The target is a CheW domain protein from the Halothece cluster, and the sequence used here may be just one domain of it. Its binding site combines strands, short helices and loops, with hydrophobic patches lying among charged and polar side chains.

Target sequence: MSLKTAETSSQTTVRVVTFSVGTLILAVPIQSVYRVLSQITIHGSGEKGVGVAHLEDCELTVFDLEYYLFIDNIKNSVNHVTKNHVIVVQTQQEVVGLQVKDAPTLRNLPRDRVRVLPASYRQADTLSFCSHVAVLEETEATLTIFLLDVERLFPQ

Starting binder, an 86-residue minibinder: MKKKKKKKKKKRRRRRRRRRYRRLRKQWEKLQKLKEAFREFFEYLKEESSDEETDFEKALIKAFLKLLEQLSEILEKKMKNLKKKQ

The binder lays its second helix across target strand residues V133, V135 and F146 and on toward F70, while its first helix reaches the target around Y121 and Q123. Every structure here, and every shift in binding up or down, comes from computation, with no experiment to confirm it. Each design mutates the incumbent, meaning the best design so far, and is compared with it.

The first design makes E57G in the binder's second helix, where the glutamate hydrogen-bonds to target Y121. The modelled interface deteriorates. Glycine only grazes Y121, and binder I74 loses contact with target F70. The missing hydrogen bond is a likely cause, and glycine's flexibility may also loosen the helix.

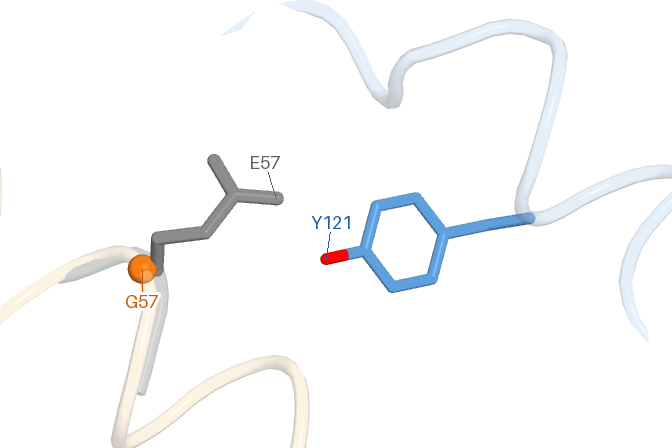
E57G beside target Y121, with the old side chain gray, the new one orange and target residues blue. Throughout, dashed lines are the polar contacts of just the one model drawn; some don't hold up in repeat predictions, and the text doesn't count them.

Next is L60I, at a leucine that sits among target L117, Y121, V133 and F146. This is a far poorer predicted binder, with no reliable placement on the target. Isoleucine matches leucine in size and hydrophobicity but branches closer to the backbone, which suggests that this pocket is selective about shape.

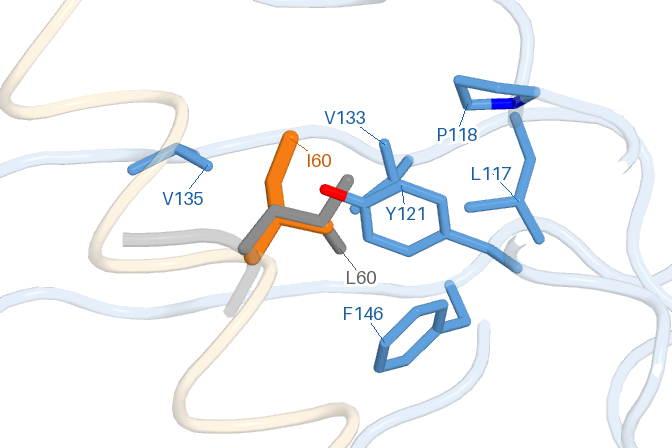
L60I among target L117, Y121, V133 and F146.

F56R replaces a ring that rests against target R115, V133 and V135. The mutation is predicted to weaken binding greatly, and the complex cannot be modelled with confidence. Arginine probably covers the valines poorly while bringing positive charge close to target R113 and R115.

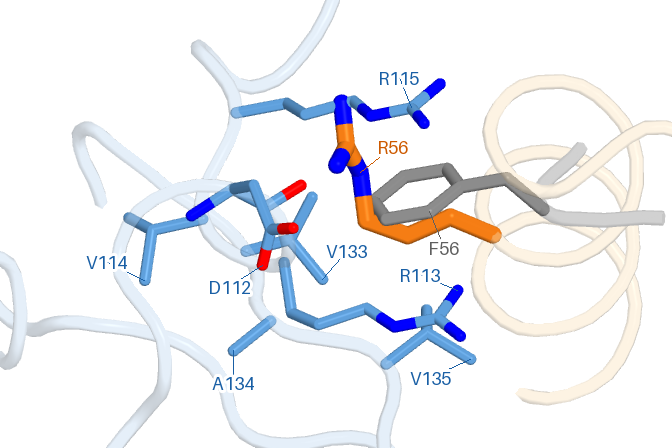
F56R, laid onto the earlier design's pose, near target R113, R115, V133 and V135.

The following design combines F56Y, A59F and L67K. Besides the F56 contacts just described, binder A59 touches target V135, and binder L67 nestles among target L24, F70, T126 and L127. The modelled interaction gets much weaker, leaving no trustworthy pose. A ring at 59 could crowd the strand, and lysine at 67 could bury a charge, but this design cannot separate the effects.

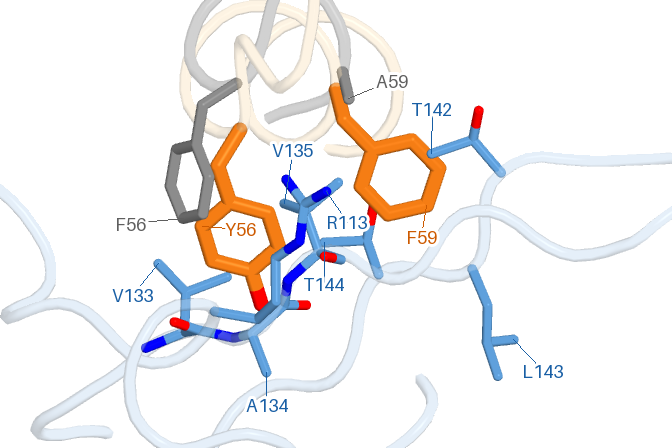
F56Y and A59F, laid onto the earlier design's pose, near target R113, V133, V135 and T144.

L60A shortens the leucine lying against target L117, Y121, V133 and F146. The modelled interface deteriorates sharply, and the binder's position becomes uncertain. A lone methyl group presumably leaves much of the pocket empty.

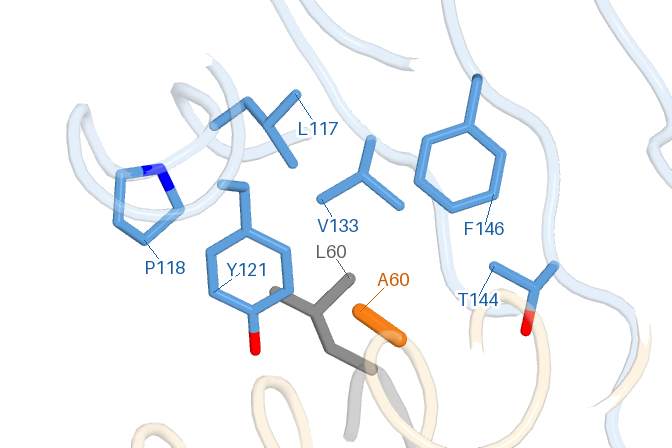
L60A with target L117, Y121, V133 and F146.

F56N, E57V and Q70K come together. They replace the ring over the target's valines, the hydrogen-bond partner of target Y121, and a glutamine that contacts target G22, T23 and F70 and hydrogen-bonds to T23. The result is a much poorer predicted binder, without a dependable pose. Losing the ring or the hydrogen bonds could each contribute, so no single mutation takes the blame.

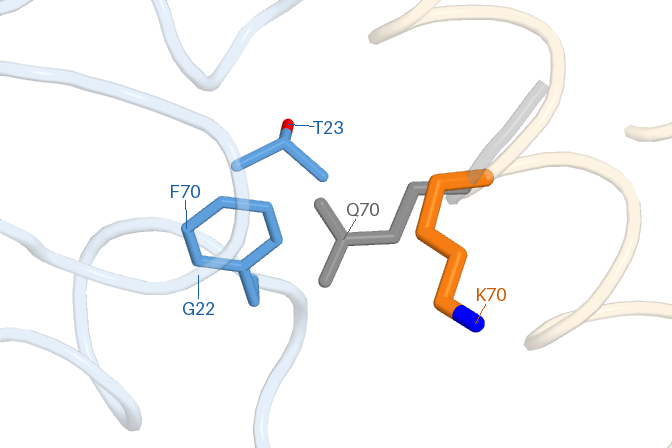
Q70K, laid onto the earlier design's pose, beside target G22, T23 and F70.

L71K changes a binder leucine that leans on target F70 and I71. The modelled interaction gets stronger, and this design becomes the incumbent. The lysine contacts target F70 and T126 and hydrogen-bonds to the backbone of L69 and D125, while binder F64 trades target A124 for T126. Lysine seems suited to this spot because its carbon chain can lie along the ring while its amino group reaches backbone carbonyls.

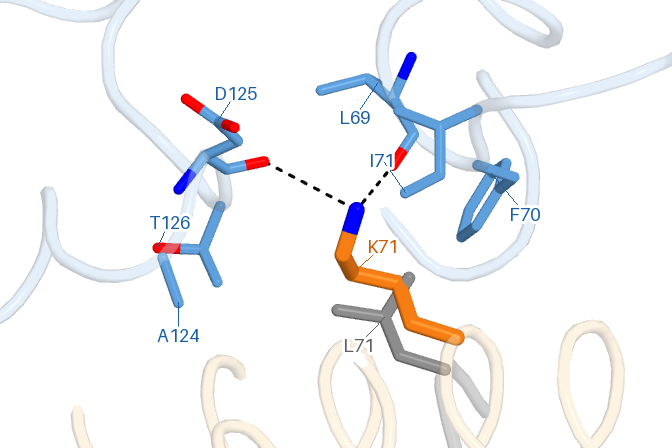
L71K with target L69, F70, I71, D125 and T126.

With K71 carried forward, the next design adds F38N, F56K and I61F. Binder F38, in the first helix, contacts target S120 and Y121, binder I61 also meets Y121, and F56 covers the valines beside target R115. The set is predicted to weaken binding severely, and no convincing pose emerges. Lysine at 56 may share arginine's problem, although the two changes around Y121 could matter as well.

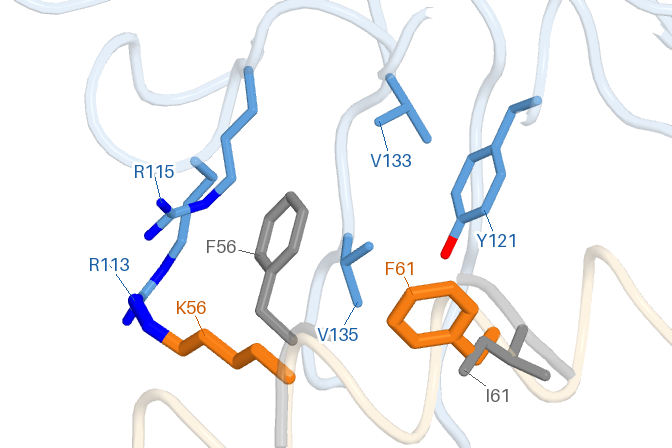
F56K and I61F near target R113, R115, Y121, V133 and V135.

F56Y now appears alone, adding a hydroxyl to the ring on target R115, V133 and V135. Predicted binding is essentially unchanged, so the incumbent stays. Tyrosine contacts target R113, R115 and V135 and hydrogen-bonds to the backbone of R113, V133 and V135. Those bonds may only repay the cost of taking the hydroxyl out of water. The result also points toward A59F or L67K as the trouble in the earlier combination.

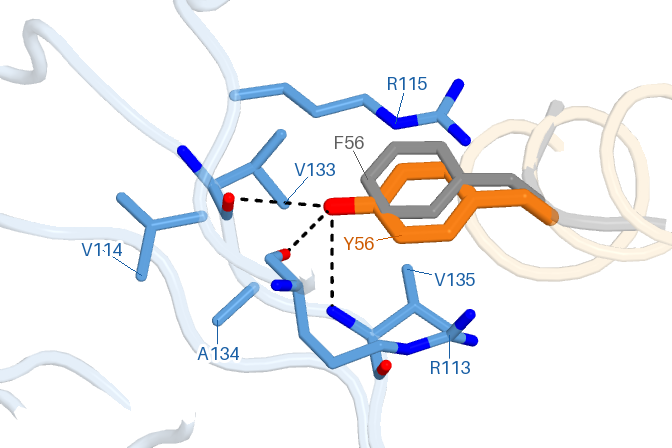
F56Y with target R113, R115, V133 and V135.

Q27K alters a first-helix glutamine that has no steady contact with the target. The modelled interface is about as good as before, and the mutation is not kept. Lysine merely brushes target I71, probably too lightly to matter.

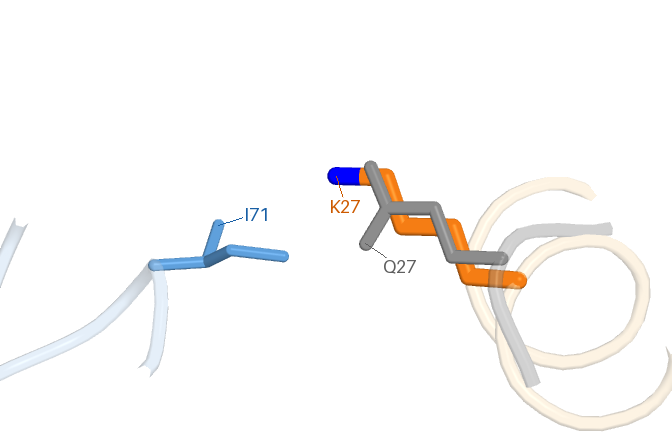
Q27K near target I71.

R20Q, E53D and Q70W are then made together. Binder R20 touches target I74, binder E53 forms a salt bridge with target R115, and binder Q70 lies against target G22, T23 and F70, hydrogen-bonding to T23. This design is a better predicted binder and takes over as the incumbent, with all three mutations carried forward.

Q20 hardly reaches target I74, and D53 keeps the salt bridge. W70 gives up the hydrogen bonds but spreads across target G22, T23, E66 and F70. Elsewhere, binder K71 lets go of target L69 and T126, and binder I74 leaves target F70. The broad tryptophan ring is a plausible source of the gain, but no design tests it alone.

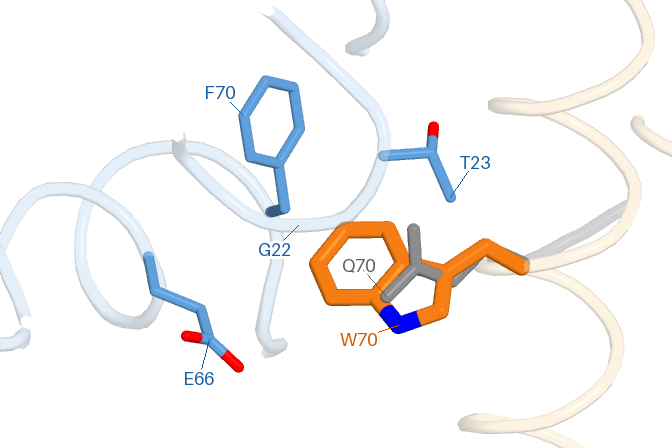
Q70W against target G22, T23, E66 and F70.

The next combination is F38M, L60S and K71Y. Binder F38 touches target S120 and Y121, L60 fills its hydrophobic pocket, and K71 contacts target F70 while bonding to the backbone of A124 and D125. The modelled interaction becomes far weaker, with no reliable arrangement of the two chains. Given the earlier results at 60, a small polar serine could explain this, though the other mutations may contribute.

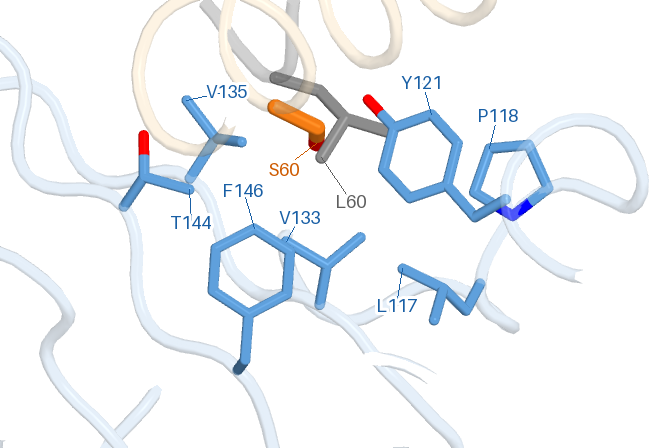
L60S among target L117, Y121, V133 and F146.

F56Y is tried on this incumbent, whose phenylalanine contacts target R113, R115, V133 and V135. Predicted binding again holds about level, and the incumbent keeps F56. Tyrosine makes the same backbone hydrogen bonds as before, supporting the idea that the shared aromatic ring is what counts.

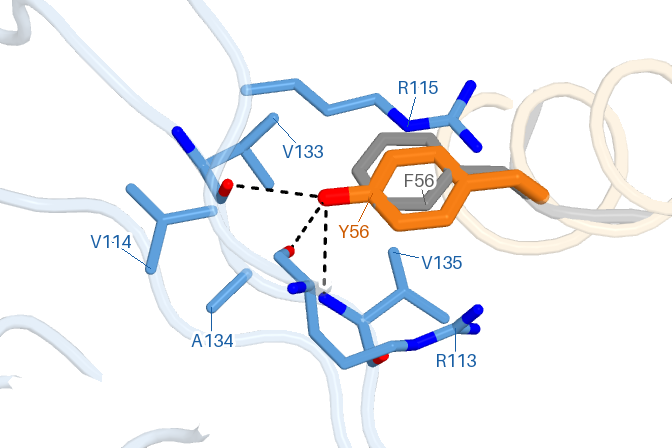
F56Y beside target R113, R115, V133 and V135.

Another design brings together L34E, F56I and I74R. Binder L34 contacts target Q123, F56 spans the target's arginines and valines, and binder I74 only skims target I71. The modelled interface deteriorates badly, and the binder cannot be placed with confidence. Isoleucine may be no substitute for a flat ring, but the two new charges confound that reading.

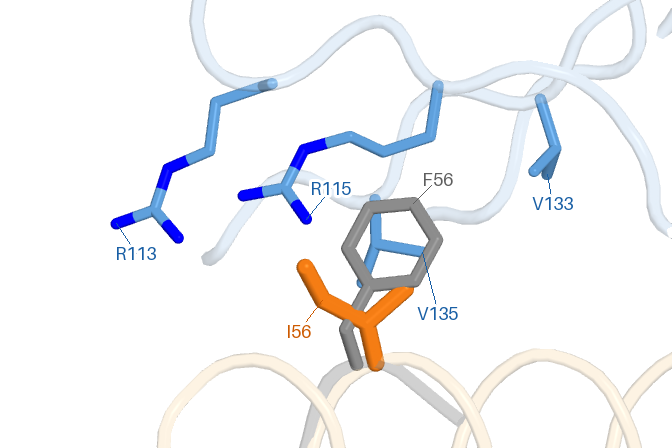
F56I near target R113, R115, V133 and V135.

L60A is applied to the same incumbent, in which the leucine still meets target L117, Y121, V133 and F146. It is predicted to weaken binding greatly. This time a pose is available, showing alanine in only faint contact with target Y121, V133, T144 and F146. Other contacts shift: binder L34 moves from target Q123 to A124, W70 loses target E66, and K71 loses its bond to target D125. An underfilled pocket seems to disturb the seating of the whole binder.

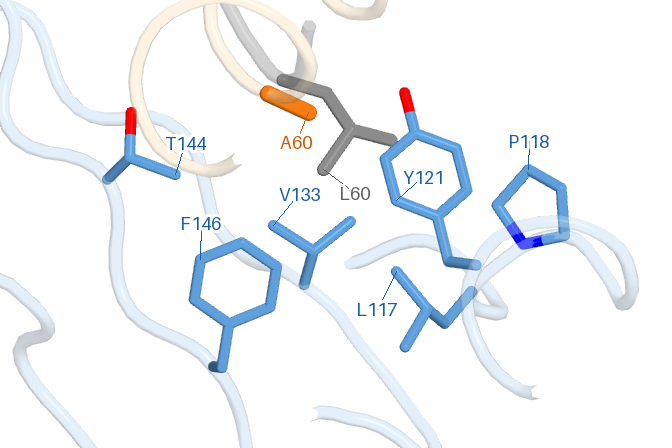
L60A with target L117, Y121, V133, T144 and F146.

The best design overall is therefore the one carrying R20Q, E53D, Q70W and L71K. It is a better predicted binder than the start, and its interface is modelled with confidence.

Final sequence: MKKKKKKKKKKRRRRRRRRQYRRLRKQWEKLQKLKEAFREFFEYLKEESSDEDTDFEKALIKAFLKLLEWKSEILEKKMKNLKKKQ

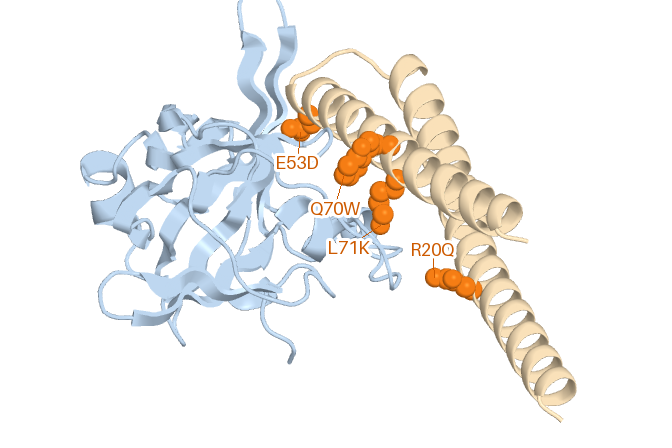
The final complex, with the target pale blue, the binder pale orange and side chains that differ from the start as orange spheres.

Against this target, the predictions favor a helix anchored by leucine at binder position 60, in the pocket of target L117, Y121, V133 and F146. They favor phenylalanine or tyrosine at 56, over the target's valines and arginines, and glutamate rather than glycine at 57, facing target Y121. Near target F70, they favor lysine at 71 to reach the backbone, along with tryptophan at 70, whose support comes only from a combined change.

The final model also keeps acidic residues at 52 and 53 opposite target R113 and R115, alanines at 59 and 63 against the strands, and hydrophobic residues at 38, 61, 64 and 67, though none of these is tested singly. The changes the predictions most clearly disfavor are a smaller or beta-branched side chain at 60 and a positive charge in place of the ring at 56.